Side-chain choices in a minibinder for a Legionella YrhA family protein

A lone tryptophan sits in a loop of the target site, which otherwise mixes greasy patches with many acidic side chains. The target is a YrhA family protein from Legionella, and the binder is a 94-residue minibinder with four helices.

Target sequence: MMSIEILIDKINDELKEYETSGIPSPTDDEELVKFKKEIKEKFNYTIPLAFEKLLSYSNGVMFNGLIIWPTQKYWLFQESFAEANSNLRETFNEDYFYFGNRDEELYIYNPNTDIYQGIEYIGETAWVEFDDPEAMFEFMLNRSLEE

Starting binder sequence: MKLFDLFADEAKQAFENAREAVKKIEGKFPRRILRQFLFGFVKERFRKGISNPLEKFEEFKEISSKALKELPENEANYREIIEKLNSEKEKVLQ

The predicted pose of the binder on its target:
């Protein structure tokens, strides 16, 4: 499986083919520190290093049905990570931490089981589990590059 | 009752109809945008228990497909397209 950096580069190369699209910017160190403090304060949650790594290459992803939420709204994003989590914890499952979605799939961390997984919106059936969050993000990015 | 349980069968049908509509759009870029908005509609609005959710989805599908076909092929301002599709979504949900 390709690394997050390589997968982000491939996605950005696809976006550039249209010449009318911008690409998401990397998250600079100061914004990342601010974001980590916000998430700890609002949710008592420490984001995984894999997500910090992803954000350092691309502050969010929006490509081919995939959304991975950014530190704040910008570009084409309609929600930040914090906003998406506030909404989904209110309307879906209050225990999960949510990183993104693709089509009818939702990608989450369940702190009660310590498992990262893809679940379906309908029925909340876990259809894939990940050994760690880096594997989850690599999987999500790869799926967006498949048609 | 929470979640999709109330409208599970209609939501499944709407997801299938979204996939079929995406296949009919020519061009990678318009298809990617339509995919984003159609699947997004099902995930967001079916959960909120809107009345006649499959009819509302079909209305949104028709409007958004038409809107994308009216945009210039050689220009794709993601922000303008996103704003237009969000506006059309709100009209359907009135």

Every structure here is computed, and every verdict on binding is a prediction from a modelled interface, not a measurement. Each trial changes the working design, meaning the best binder so far, and is compared with it.

1. Does binding survive A11F/K12L intact? No, it is predicted to weaken greatly. On binder helix 1, A11 rests against target I122, while K12 only grazes it. The variant cannot be placed on the target with confidence, so it has no new contacts to read. A phenyl ring may be too large for the space that alanine's methyl group fills, but the lysine change could also contribute. Neither is kept.

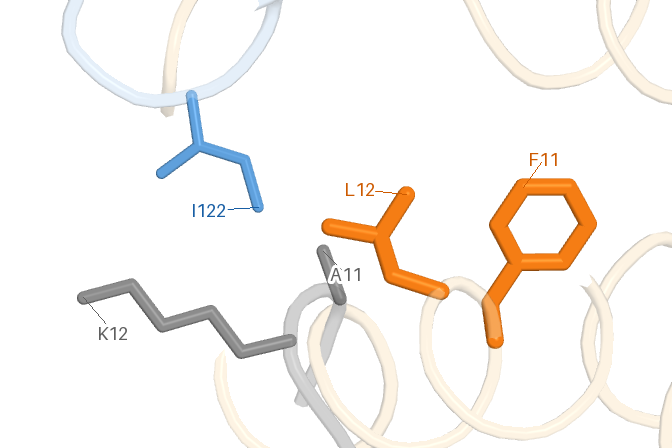
A11F/K12L is laid onto the earlier design's pose near target I122, with old side chains in gray, new ones in orange and the target in blue. These views use one predicted model apiece and draw its polar contacts as dashes; the text counts only contacts that most of the models share.

2. If we introduce K12Y/R79I, should we expect the binder to improve? No, expect a decline. Tyrosine at binder position 12 brushes target I122 as lightly as lysine does, and isoleucine at 79, on helix 4, lies against target L76 just as arginine does. These contacts do not explain the loss, and the starting sequence remains the working design.

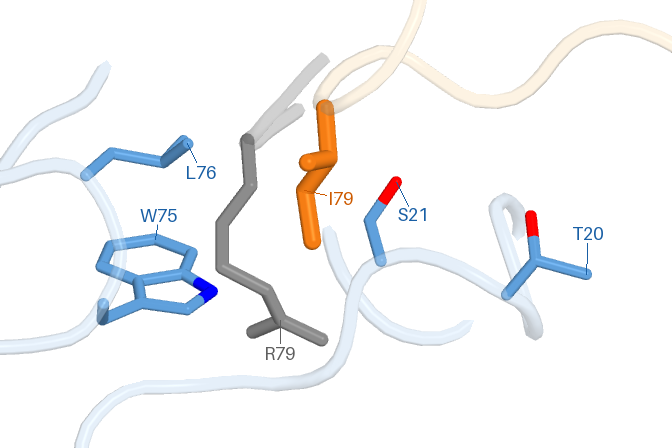
R79I is shown with target T20, S21, W75 and L76.

3. How does F15L/K28A fare against the working design? It fares far worse in the prediction. Binder F15, on helix 1, lies against target E104 and I122, and binder K28, on helix 2, forms a salt bridge with target E14. No reliable pose emerges for the variant. Leucine offers less surface than phenylalanine and alanine cannot pair with an acid, so either change could be responsible. Both are dropped.

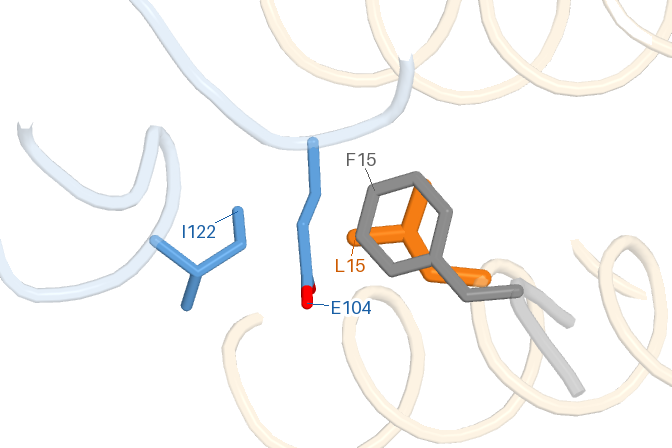
F15L is shown with target E104 and I122.

4. Which way does affinity move with F46Y? Upward, according to the prediction. Phenylalanine at this helix 2 position has no lasting contact with the target, whereas tyrosine settles against target Y121 and I122. Elsewhere, binder F4 moves from target Y121 to T91 and F92, and binder Y78 picks up target Y18. The added hydroxyl may help the ring sit against a partly exposed loop, although no hydrogen bond from it appears. F46Y joins the working design.

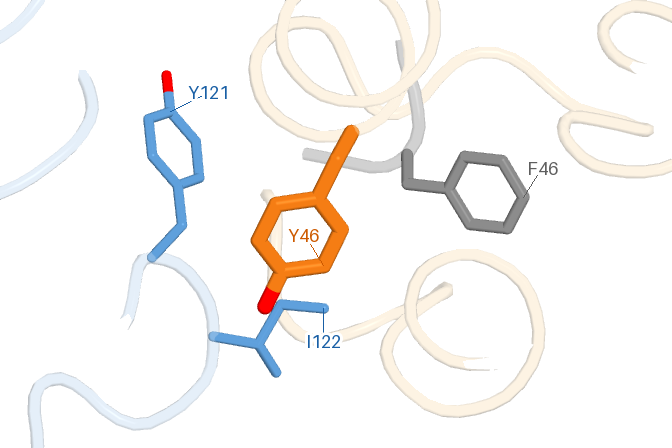
F46Y is shown with target Y121 and I122.

5. Is R35N better, worse or a tie? Worse, and by a large predicted margin. Binder R35, on helix 2, lies along target N64 and D103 and forms a salt bridge with D103, despite the nearby positive charge of target R102. With asparagine, the binder's placement becomes uncertain. Because this change stands alone, it suggests that arginine's reach, its charge or both matter here. R35 stays.

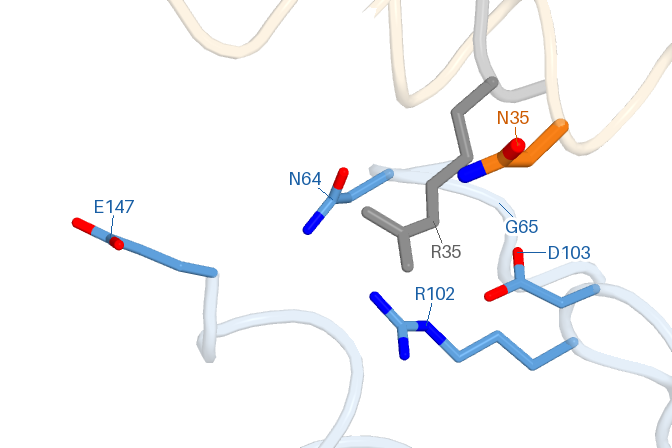
R35N is laid onto the earlier design's pose beside target N64, G65, R102, D103 and E147.

6. Does binding come through R32F/Q36V intact? No, modelled binding weakens. On binder helix 2, R32 pairs with target E14 and leans on F63 and N64. Phenylalanine keeps that packing and adds target Y18 and M62, but gives up the salt bridge. A turn along the helix, Q36 rests on target M62, while the shorter valine only just reaches target I67. New hydrogen bonds elsewhere, including one from binder N86 to target Q78, do not rescue the variant. The lost charge pair or the shorter reach may outweigh the gains, and both changes are set aside.

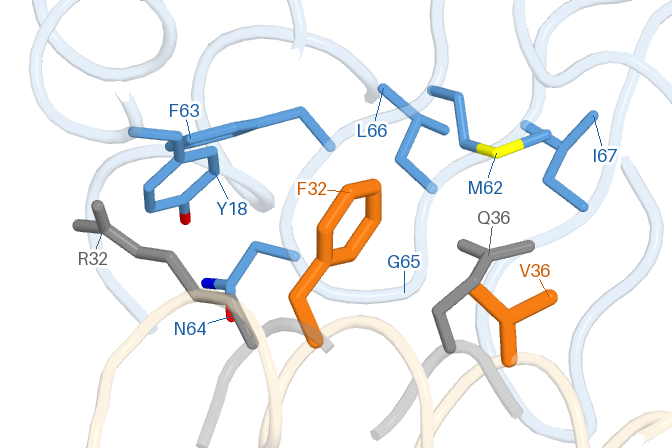
R32F/Q36V is shown with target Y18 and the stretch from M62 to I67.

7. Should we expect an improvement from F4R/N77S? Yes, a large improvement is expected. On binder helix 1, F4 simply lies against target T91 and F92. Arginine still touches F92, and it adds a hydrogen bond to the T91 backbone and a salt bridge with target E124. In a binder loop, N77 loses its hydrogen bond to target T20, and the serine merely skims target E19. Binder Q36 also gains hydrogen bonds to the backbone of target G65 and L66. A polar residue at position 4 plausibly suits this acidic edge, but the two changes cannot be credited separately. Both are carried forward.

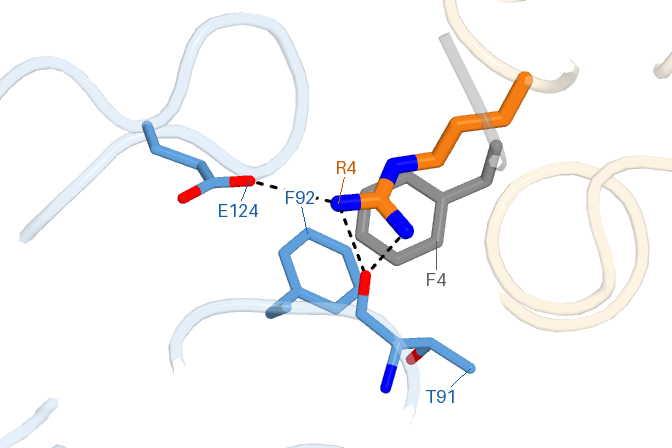
F4R is shown with target T91, F92 and E124.

8. How does K43R/E73D compare with the working design? It is predicted to fare about equally. Like lysine, arginine at position 43 on binder helix 2 hydrogen-bonds to target N101 and the D103 backbone and touches target Y121. Position 73, on helix 3, makes no lasting target contact with either acid. Either long, positive donor appears able to serve at 43, and the working design keeps K43 and E73.

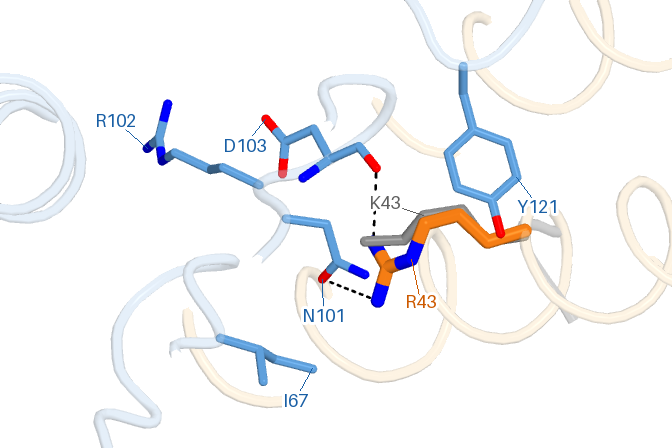
K43R is shown with target I67, N101, R102, D103 and Y121.

9. In which direction does R19K/R35Y move affinity? Sharply downward, in the prediction. Lysine at 19, on binder helix 1, preserves the salt bridge with target E104. Tyrosine at 35 still touches target G65 and D103, but it loses N64 and replaces the D103 salt bridge with a hydrogen bond. The whole pose shifts, separating binder K28 from target E17 and binder F29 from target Y18. Given trial 5, losing R35 is the likelier cause, though R19K may contribute. Neither is kept.

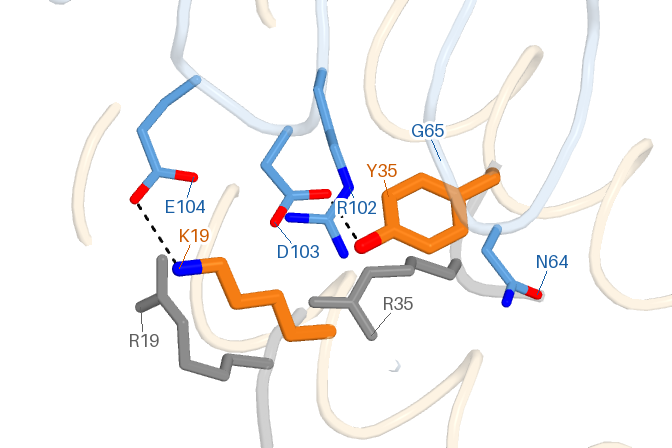
R19K/R35Y is shown with target N64, G65, R102, D103 and E104.

10. Would you call K2A/R79N better, worse or a tie? The computed answer is worse. Binder K2, in the opening loop, donates a hydrogen bond to the backbone of target T91, which alanine's side chain cannot do. At binder position 79, arginine lies against target W75, whereas asparagine meets target S21. Binder I82 also slips from target W75 to L76. The missing hydrogen bond or the reduced cover on the tryptophan could account for the decline, and the working design is unchanged.

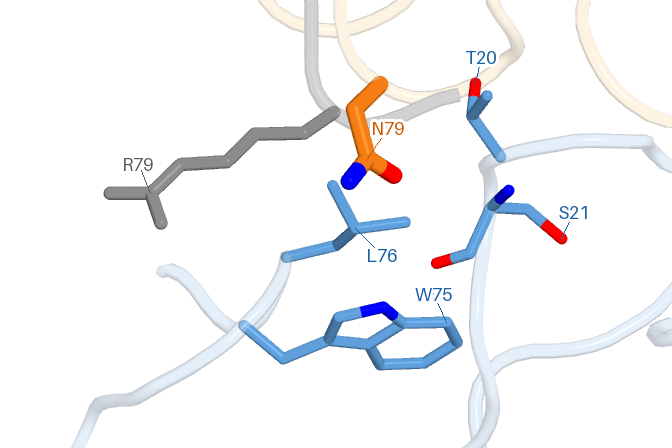
R79N is shown with target T20, S21, W75 and L76.

11. Does binding survive F15M intact? Yes, it is predicted to stay about the same. Methionine keeps the contacts with target E104 and I122 but not the one with Y121. Elsewhere, binder Q36 loses its hydrogen bonds to the target backbone, while binder F29 and I33 gain packing along the target helix bearing E14, E17 and Y18. A flexible, greasy chain seems an adequate substitute for the ring. With no clear gain, the change is not adopted in this trial.

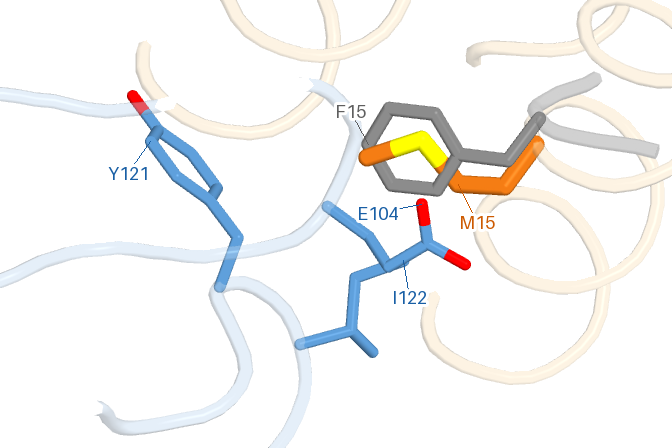
F15M is shown with target E104, Y121 and I122.

12. If we make R31F/R79L, should the binder improve? No, expect a steep decline. Binder R31, on helix 2, only grazes target E147, and phenylalanine there finds no stable partner. Leucine at 79 gives up target W75 for a faint touch on L76. Binder K28 also loses its salt bridge with target E14, and binder R32 and R35 both lose target N64. Removing positive charges near an acidic surface may loosen the wider interface, though neither change is tested alone. Both are discarded.

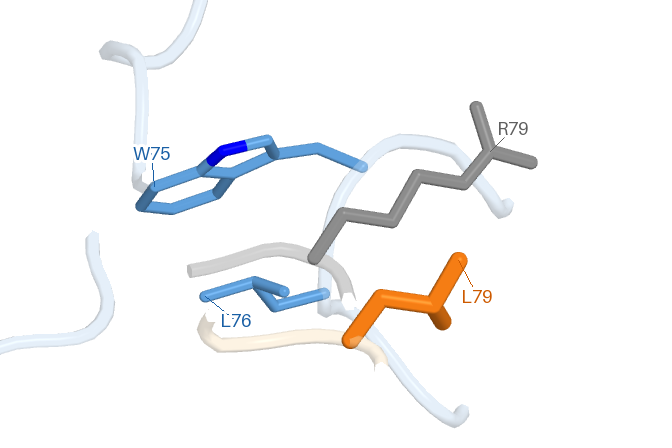
R79L is shown with target W75 and L76.

13. How does R4N fare against the working design? About equally, by prediction. Asparagine only brushes target T91 and F92, without arginine's backbone hydrogen bond or its salt bridge to target E124. However, binder K2 now pairs with E124, and binder R47 gains a backbone hydrogen bond with T91. These partners may compensate, so the arginine at position 4 looks replaceable. The working design nonetheless retains R4.

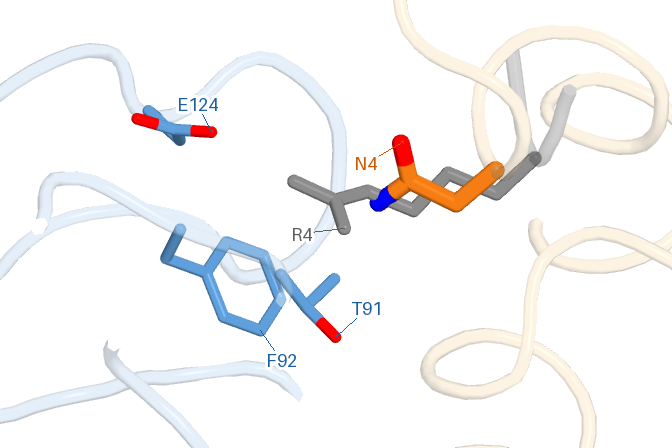
R4N is shown with target T91, F92 and E124.

14. Which way does affinity go with F15M/P72L? Predicted affinity goes up. Methionine again holds target E104 and I122 and lets go of Y121. On binder helix 3, P72 has no regular target partner, but leucine reaches target Y18. Binder Y78 and the backbone of binder A76 also engage that tyrosine, and binder R31 pairs with target E147, although Q36 loses its hydrogen bonds to the target backbone. Since F15M alone ties, P72L probably supplies the gain, perhaps by helping to bury the Y18 ring. Both changes enter the working design.

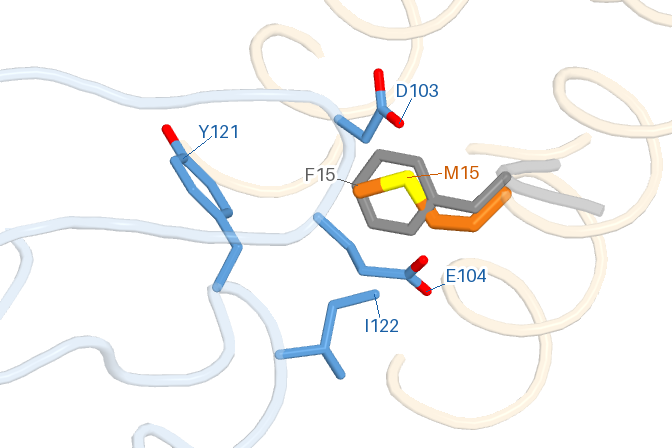
F15M is shown with target D103, E104, Y121 and I122.

15. Is A76D/R79Q better, worse or a tie? A predicted tie. In a binder loop, A76 has a backbone hydrogen bond with target Y18, while aspartate makes no persistent contact. Glutamine at 79 lies against target W75 as arginine does, which suggests that a long polar chain can serve there without a charge. Binder Y78 and I81 lose target Y18, perhaps offset by gains such as a salt bridge from binder R19 to target D103. Neither change is taken up.

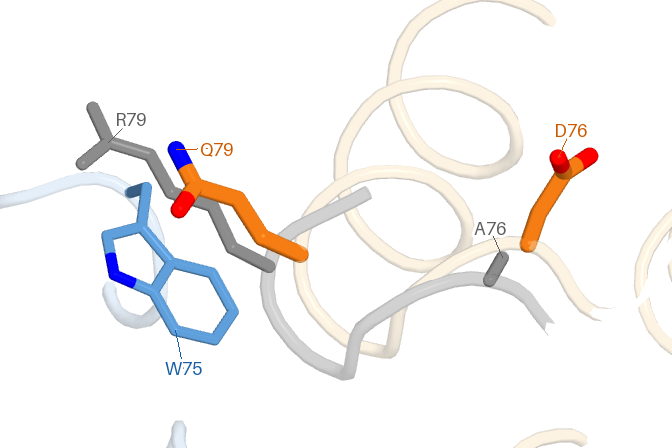
A76D/R79Q is shown with target W75.

16. Does binding hold up under K12Q/R35I? No, it is expected to weaken. Glutamine at binder position 12 keeps lysine's contact with target I122. Isoleucine at 35, however, loses the packing on target N64 and G65 along with the D103 salt bridge. Binder K28 and R31 also part from target E17 and E147, respectively, and binder L72 leaves target Y18. A short, branched hydrocarbon seems a poor match for these polar loops, in keeping with the other replacements of R35. Both changes are left out.

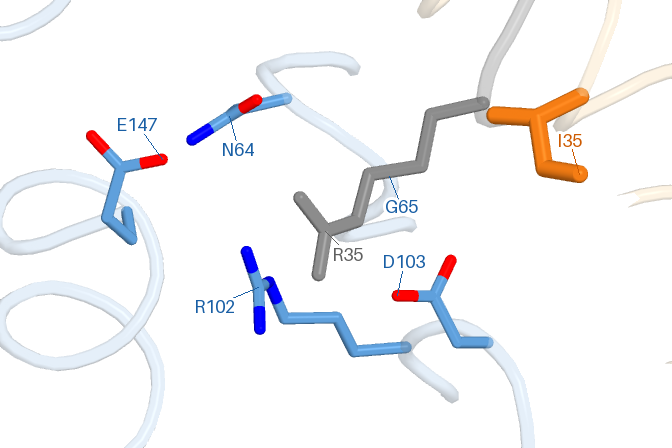
R35I is shown with target N64, G65, R102, D103 and E147.

The best design of the series is the one from trial 14, which carries F4R/F15M/F46Y/P72L/S77 in place of the starting residues, the serine coming from N77S. It is predicted to bind far better than the start, and its interface is modelled with confidence.

Final binder sequence: MKLRDLFADEAKQAMENAREAVKKIEGKFPRRILRQFLFGFVKERYRKGISNPLEKFEEFKEISSKALKELLENEASYREIIEKLNSEKEKVLQ

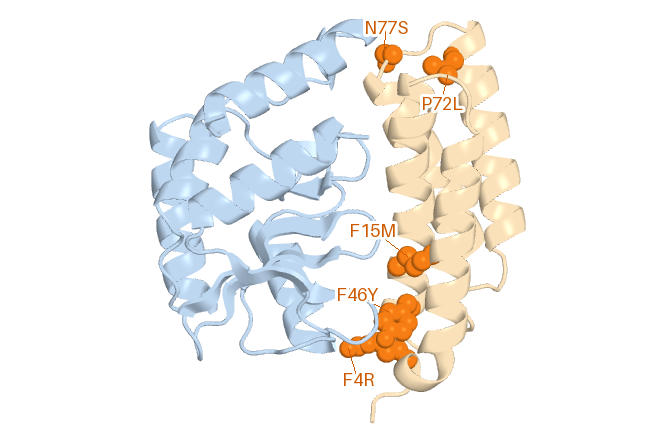
The whole final complex is shown with the target in pale blue, the binder in pale orange and the side chains that differ from the start as orange spheres.

The predictions favor a binder whose helix 2 presents long, positive side chains to the target's acids. The clearest case is arginine at 35, facing target D103, since every variant that replaces it does worse. Binder K28, R31 and R32 pair with target acids among E14, E17 and E147, although they are only ever changed alongside other residues. Lysine or arginine serves at binder position 43, beside target N101.

Around this charged centre, the predictions favor covering the target's hydrophobic side chains. That means tyrosine at binder position 46 against target Y121 and I122, phenylalanine or methionine at 15 against target I122, and probably leucine at 72 against target Y18. Binder Y78 and I82 cover target W75 and L76, with arginine or glutamine at 79 beside the tryptophan. Binder position 4 accepts arginine or asparagine, perhaps because K2 can also reach target E124.

The predictions argue against trading the interface arginines for hydrophobic residues. More tentatively, because the evidence comes from paired changes, they also disfavor bulk at binder position 11 and shorter side chains at 2, 28 and 36.